Side-chain replacements in a nanobody against a Holdemania glyoxalase-family protein

The target is a glyoxalase/fosfomycin resistance/dioxygenase domain-containing protein from Holdemania. Its modelled binding site combines two helical stretches with nearby strands and loops, mixing hydrophobic side chains with glutamines and accessible backbone groups.

Target sequence: MQSMVVFYQCRSLAATDAFYIQQLGLKLWHIQNGCHIYDSGYGYLGFVETDHFELPAYSCISFNCENCAEVDRLYETFKGTEGVRAPQRHPQFAVYSFFIQDPDGYTVEFQKILEEGEQ

The binder is a 121-residue nanobody, which starts as: QVQLVESGGGVVQPGRSLRLSCAASGFIISNSAMGWYRQAPGKQRELVASIGVITDGTYYADSVKGRFTISRDNSKNTMYLQMNSLKPEDTAVYYCAKNNFKGNTLAYDVWGQGTQVTVSS

Folding the sequences together gives this model.
């Protein structure tokens, strides 16, 4: 086994490319018929363009940050966008994170998983 | 107040190199996706290179891939475009741009005034 890819549907590969490549900095790793696969350096995300898009009821693409300062830095990039709230500590889940949406409405999270005893 | 100032343009012979600089003020350059665009006379502005916010991953237009390198120096709050093996087709005004994420779309809505690059034989 060499790797794995998680696949999603999208409305437009042009819009998806603009977000994951130009905004976030992922590499376009592979192109298939109507499908782009991105390399984040930490895993692969694949998107298949469809005319019959339906957003799943629950999904979360979560990027693990090195520290809470990186979460705060990324929040500065996206703050002021409608619906984007400041990062919060979640003691129940031991994370510090905030959320945005990609072009199709998929939830994207930037999180720091807090170490044991951190609060 | 957010400002971008390009420098380093000039007139050079084909095959030579130039390094463009984009000095940023009013924001921290590592907090934004940044891009270099160019506009030749009578043509639309085109994306040449970009650098993202989470992996420092870079994108290059096919016409410059292998010859141009985008980078940033966070300590100087400055982005660079190293342009090697310049061709007459690279003649354009070069702009740096700051991405402002707007809803679900990429938007570059803060621009520098541009720096002229002329490659003539």
């Amino acid at each position: 086994m060499q790797s794995m890819v998680v696949f999603y549907q999208c409305r437009s590969l042009a819009a998806t490319d603009a977000f994951y490549i130009q905004q976030l900095g992922l590499k376009l790793w592979h192109i298939q018929n109507g499908c782009h696969i991105y390399d984040s350096g930490y895993g692969y995300l694949g998107f298949v363009e469809t005319d019959h898009f339906e957003l799943p009821a629950y999904s979360c693409i979560s990027f693990n940050c090195e520290n809470c300062a990186e979460v705060d830095r990324l929040y500065e990039t996206f703050k002021g966008t409608e619906g984007v709230r400041a990062p919060q500590r979640h003691p129940q889940f031991a994370v510090y994170s905030f959320f945005i949406q990609d072009p199709d409405g998929y939830t994207v999270e930037f999180q720091k998983i807090l170490e044991e005893g951190e609060q | 107040q957010v400002q971008l100032v390009e420098s380093g343009g000039g007139v050079v012979q084909p095959g030579r190199s130039l390094r463009l600089s984009c000095a940023a003020s009013g924001f921290i350059i590592s907090n934004s996706a940044m891009g270099w665009y160019r506009q030749a006379p009578g043509k639309q502005r085109e994306l040449v290179a970009s650098i993202g916010v989470i992996t420092d991953g870079t994108y290059y237009a096919d016409s410059v891939k292998g010859r141009f390198t985008i980078s940033r120096d966070n300590s100087k709050n400055t982005m660079y475009l190293q342009m090697n093996s310049l061709k007459p087709e690279d003649t354009a005004v070069y702009y740096c741009a700051k991405n402002n994420f707007k809803g679900n779309t990429l938007a570059y809505d803060v621009w520098g005034q541009g720096t002229q690059v002329t490659v003539s034989s």

Numbering runs sequentially along each chain and follows no antibody scheme. All structures and binding changes here come from computational prediction, with nothing measured at the bench.

At the start, the binder's CDR2 loop sets V53 and I54 against a hydrophobic patch around target L24 and L74. CDR3 places F101 against target F19 and F78, while the CDR1 backbone hydrogen-bonds to target R73 and T77.

Step 1 is G52→Y + F101→M. Binder G52, in CDR2, grazes target Q22 through G25, and F101 rests on target F19, Q23, F78 and T81. Introducing the pair sharply lowers predicted affinity. The variant has no reliable placement on the target. Tyrosine may not fit where glycine sits, but its effect cannot be separated from losing the ring at 101.

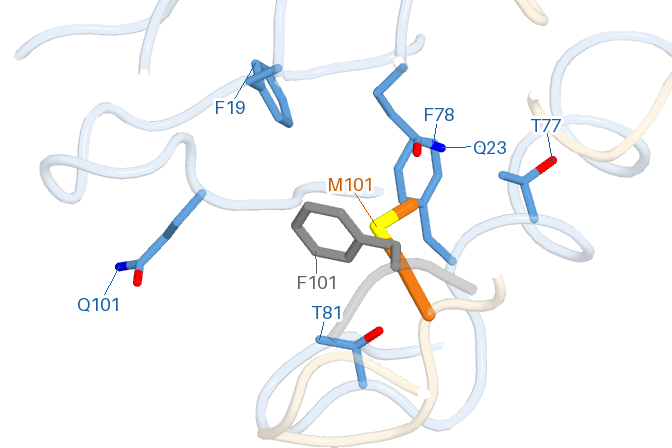
F101→M overlaid on the earlier pose, with the old side chain gray, the new one orange, and target residues including F19 and F78 blue. Only one of the repeated predictions is pictured each time, with dashes for its possible hydrogen bonds; some don't hold up in repeat predictions, and the text doesn't count them.

Step 2 is I54→L. Binder I54 contacts target L24, L26, F63, L74 and F110. The predicted binding call is a gain, and L54 is carried forward. Leucine keeps all these partners except L26, and a backbone hydrogen bond to target L24 shifts from binder V53 to T55. Moving the side-chain branch one carbon outward may let the loop settle better on this patch.

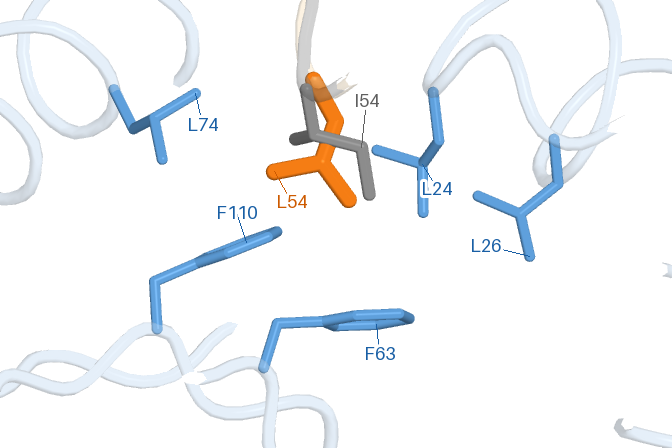
I54→L among target L24, L26, F63, L74 and F110.

Step 3 is S50→D + T55→S, both in CDR2. Binder S50 brushes target Q22, and T55 hydrogen-bonds to the backbone of target L24 and G25. One would expect this variant to bind much more weakly than the best design so far. No dependable complex emerges. Partly burying a charge could be costly, as could removing a threonine methyl that helps shape the loop.

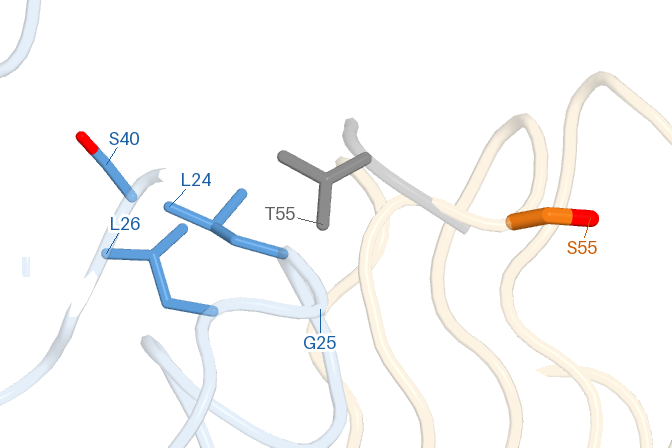
T55→S overlaid on the earlier pose, near target L24, G25 and L26.

Step 4 is K102→Y, at a CDR3 position with no steady target contact. Once it is introduced, the nanobody is predicted to become a weaker binder. Tyrosine only skims target T81, and binder T55 loses its backbone bond to target L24. The ring seems to find too little surface to be useful.

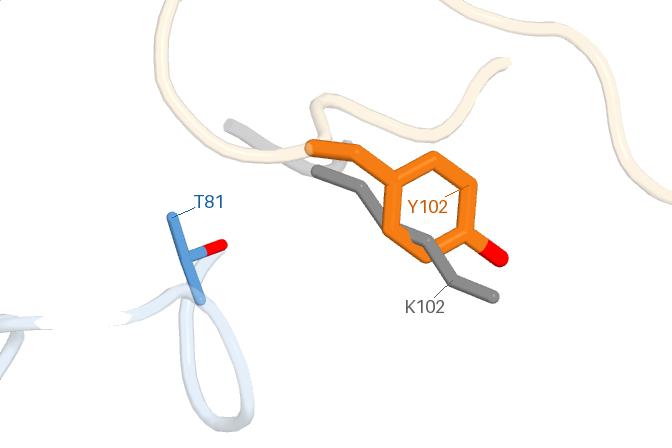
K102→Y beside target T81.

Step 5 is L54→D + G103→N. Binder L54 sits against target L24, F63, L74 and F110, while G103 in CDR3 grazes target T81. These replacements within the binding region strongly disfavor modelled binding. The binder's position becomes uncertain. A carboxylate would shed water without finding a polar side chain in that patch, a plausible cause, although N103 may contribute.

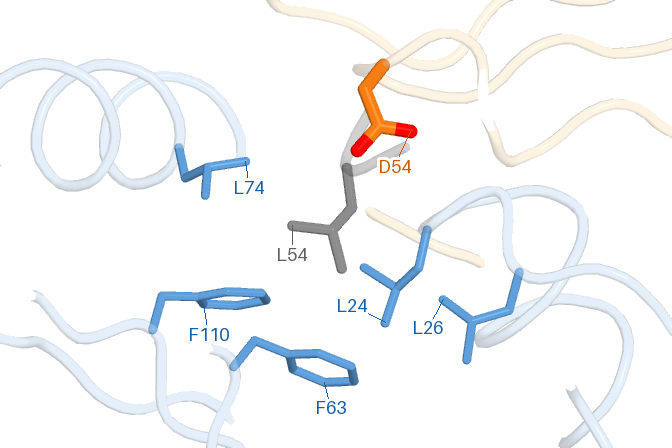
L54→D overlaid on the earlier pose, among target L24, F63, L74 and F110.

Step 6 is N31→H + G52→Q. The backbone of binder N31, in CDR1, bonds to target T77, and G52 lies close to target Q22 through G25. Applied to the best design so far, the pair is predicted to disfavor binding heavily. There is no trustworthy pose to inspect. As in step 1, crowding at position 52 is possible but not isolated.

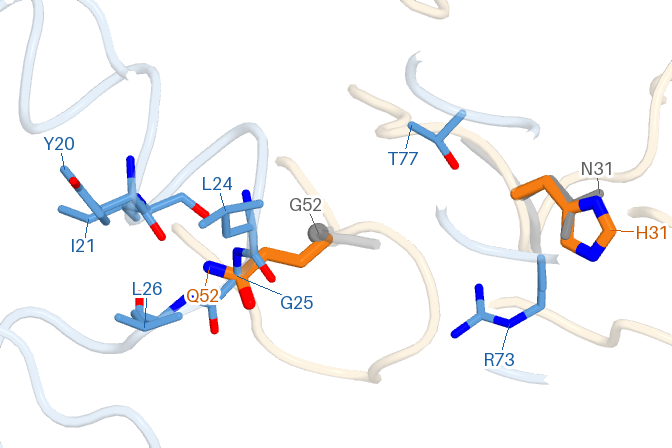
N31→H + G52→Q overlaid on the earlier pose, near target L24, G25, R73 and T77.

Step 7 is G57→N, where the binder's CDR2 lightly meets target G25. Introducing it greatly lowers computed affinity. No convincing placement results, so contacts cannot explain the loss. The loop may need glycine's small size or its unusual backbone angles.

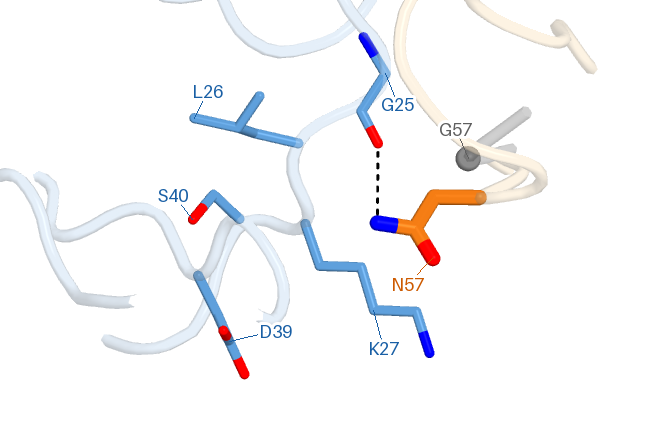
G57→N near target G25, L26, K27, D39 and S40.

Step 8 is L54→I + F101→S. Binder L54 occupies the hydrophobic patch, and F101 lies against target F19, F78 and T81. The predicted call is a loss. Isoleucine recovers its original contacts, while serine leaves the aromatic pair, touching target T77 and bonding to its backbone. Undoing step 2 probably explains at least some of the decline, so the cost of serine is unclear.

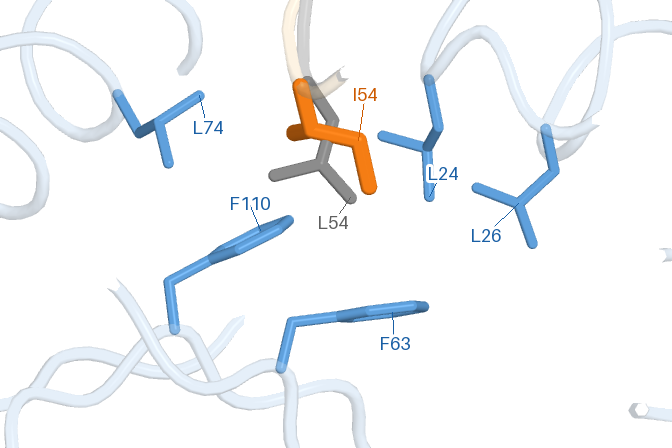
L54→I among target L24, L26, F63, L74 and F110.

Step 9 is N99→G + N104→R, both in CDR3. Binder N99 just reaches target Q23, and N104 touches and hydrogen-bonds to target Q101. One would expect this variant to bind much more tightly, and both replacements are kept. G99 has no steady contact, whereas R104 retains the bond and extends to target D102. Binder F101 gains target I100, although T55 loses its bonds to target L24 and G25, and L106 leaves target A18. Arginine's reach and positive charge may suit this acidic loop, and glycine may help CDR3 adjust.

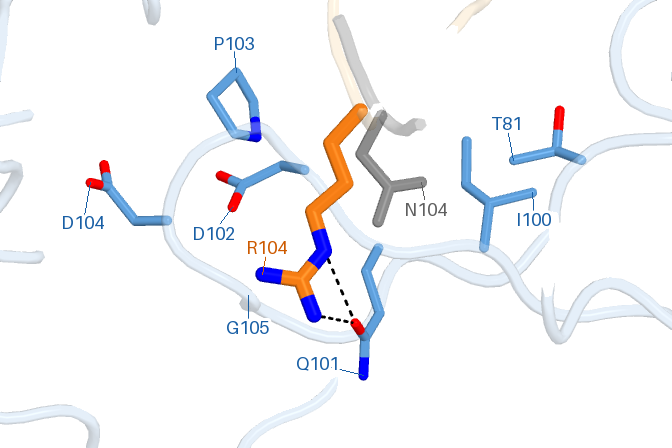
N104→R beside target T81 and I100 through G105.

Step 10 is V53→S + R104→F. Binder V53 nestles against target L24, L74 and T77, and R104 engages target Q101 and D102. With both introduced, the design becomes a much weaker binder in the prediction. Serine trades its packing for hydrogen bonds to target Q23. Phenylalanine touches target T81 and Q101 but loses the hydrogen bond and the D102 contact. The added polar bonds, including those restored at binder T55, apparently fail to compensate.

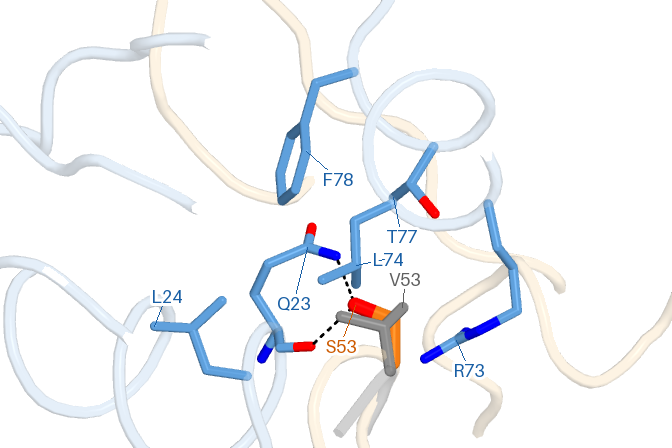
V53→S near target Q23, L24, L74 and T77.

Step 11 is S50→L + I51→H, at CDR2 residues that both brush target Q22. This pair within the binding region strongly disfavors predicted binding. Leucine now presses on Q22, and histidine makes no steady contact. Binder framework residue L47 loses Q22, and F101 loses target T81 and I100. Leucine may merely displace an existing contact, while histidine may disturb the base of the loop.

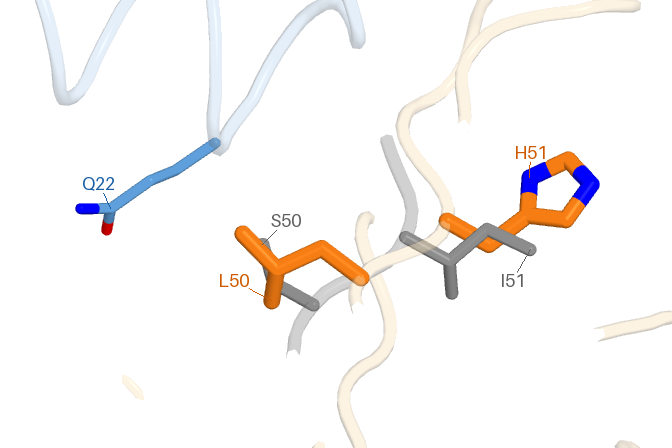
S50→L + I51→H beside target Q22.

Step 12 is F101→L + R104→D. Binder F101 spans target F19, Q23, F78, T81 and I100, and R104 lies along target Q101 and D102. Applied to the best design so far, the pair is computed to disfavor binding severely. Leucine keeps only target F19, Q23 and F78, and aspartate touches only target P103. Reduced packing and repulsion from target D102 and D104 are both plausible causes.

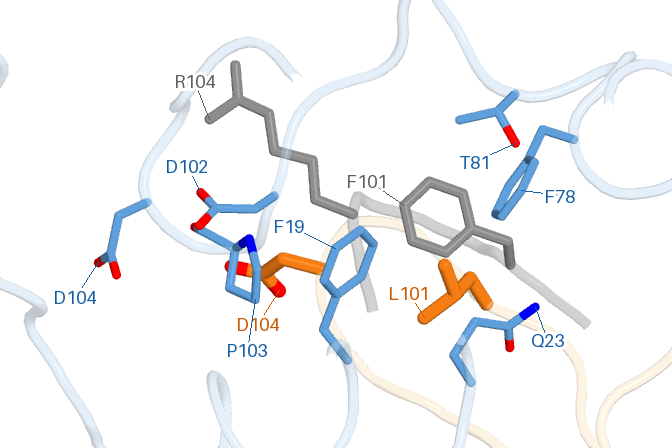
F101→L + R104→D near target F19, F78, D102, P103 and D104.

Step 13 is L54→V + R104→L. Binder L54 reaches target L24, F63, L74 and F110, and R104 bonds to target Q101. Introducing these replacements lowers predicted affinity by a wide margin. The complex cannot be modelled with confidence. Valine may be too short for the patch, and leucine offers neither charge nor side-chain hydrogen bonding at 104.

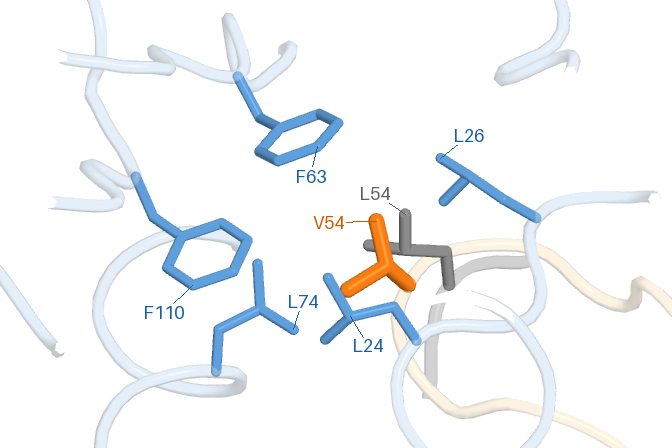
L54→V among target L24, L26, F63, L74 and F110.

Step 14 is F101→I + Y108→N. Binder F101 covers the surface around target F19 and F78, and Y108 in CDR3 hydrogen-bonds to target Q22. The computed call is a large loss. Isoleucine retains packing only with target Q23 and F78, and asparagine has no steady contact. Both side chains appear to reach less far, and either could account for the drop.

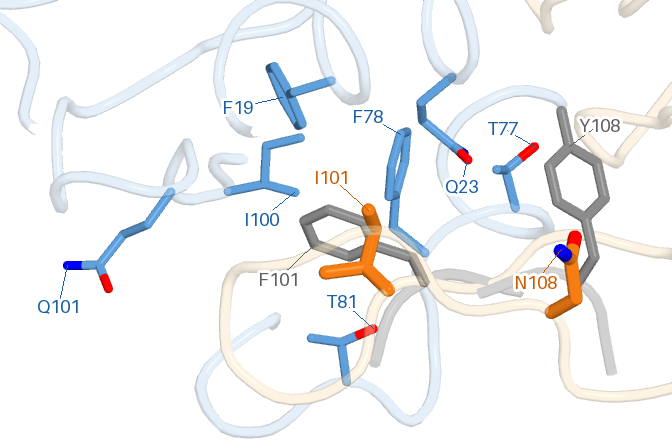
F101→I + Y108→N with target F19, Q23, F78 and T81.

Step 15 is F101→Y + A107→S. Binder F101 contacts target F19, Q23, F78, T81 and I100, while A107 in CDR3 has no steady partner. One would expect this variant to bind more tightly, and both replacements are carried forward. Tyrosine's packing narrows to target F19 and F78, but it keeps the backbone bond to T81 and adds a hydrogen bond to the backbone of target Q101. S107 has no steady contact. The tyrosine hydroxyl is a plausible contributor, though an indirect effect of serine cannot be excluded.

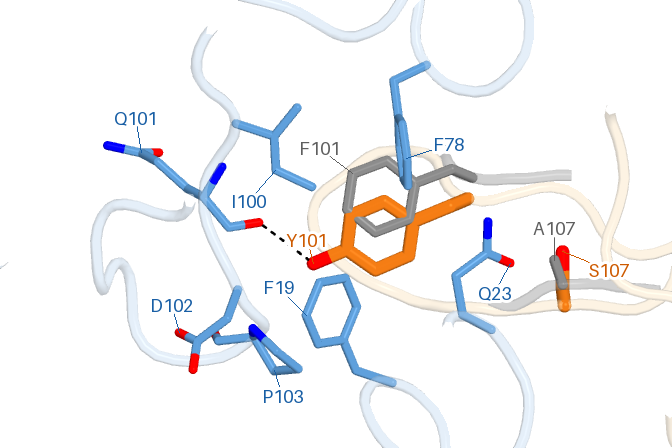
F101→Y + A107→S with target F19, F78, I100 and Q101.

Step 16 is I29→V, at a CDR1 position without steady target contact. Once it is introduced, the nanobody is predicted to bind about as well as before, and I29 stays. Valine also lacks a steady partner, which probably explains why trimming one carbon matters so little.

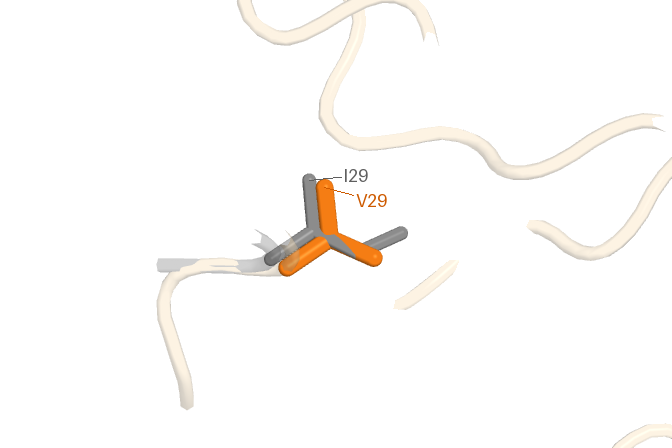
I29→V, with no target residue close enough to draw.

The best design overall carries I54→L + N99→G + F101→Y + N104→R + A107→S. Its interface is confidently modelled, and it is predicted to bind much better than the starting nanobody.

Final sequence: QVQLVESGGGVVQPGRSLRLSCAASGFIISNSAMGWYRQAPGKQRELVASIGVLTDGTYYADSVKGRFTISRDNSKNTMYLQMNSLKPEDTAVYYCAKGNYKGRTLSYDVWGQGTQVTVSS

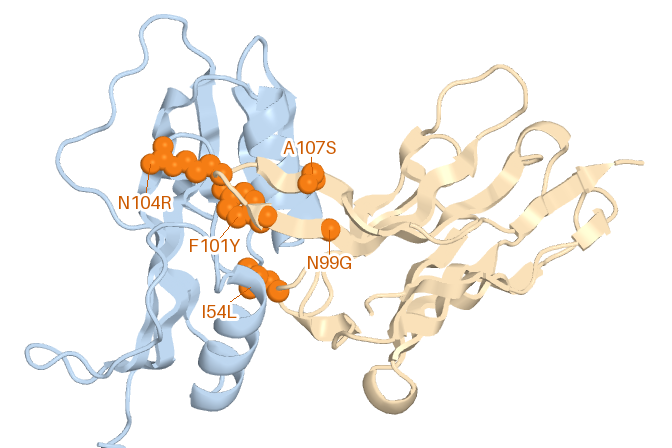
The whole final complex, with the target pale blue, the binder pale orange, and side chains that differ from the start as orange spheres.

The predictions favor a binder that covers two hydrophobic areas and makes hydrogen bonds around them. In CDR2, that means valine at 53 and leucine at 54 against the patch formed by target L24, F63, L74 and F110, with backbone bonds to target Q23 and L24. In CDR3, it means an aromatic ring at 101 against target F19 and F78, preferably tyrosine, and a long, positive hydrogen-bond donor at 104 beside target Q101 and D102. These CDR3 preferences rest on paired changes, Y101 with S107 and R104 with G99. Binder L47, L106 and Y108 complete the interface around target Q22, and the CDR1 backbone holds target R73 and T77.

The predictions argue directly against asparagine at binder position 57 and tyrosine at 102. With less certainty, because the replacements come in pairs, they also discourage enlarging G52, altering S50, putting polar residues at 53 or 54, shortening L54, removing the rings at 101 or 108, and placing an acidic or hydrophobic side chain at 104.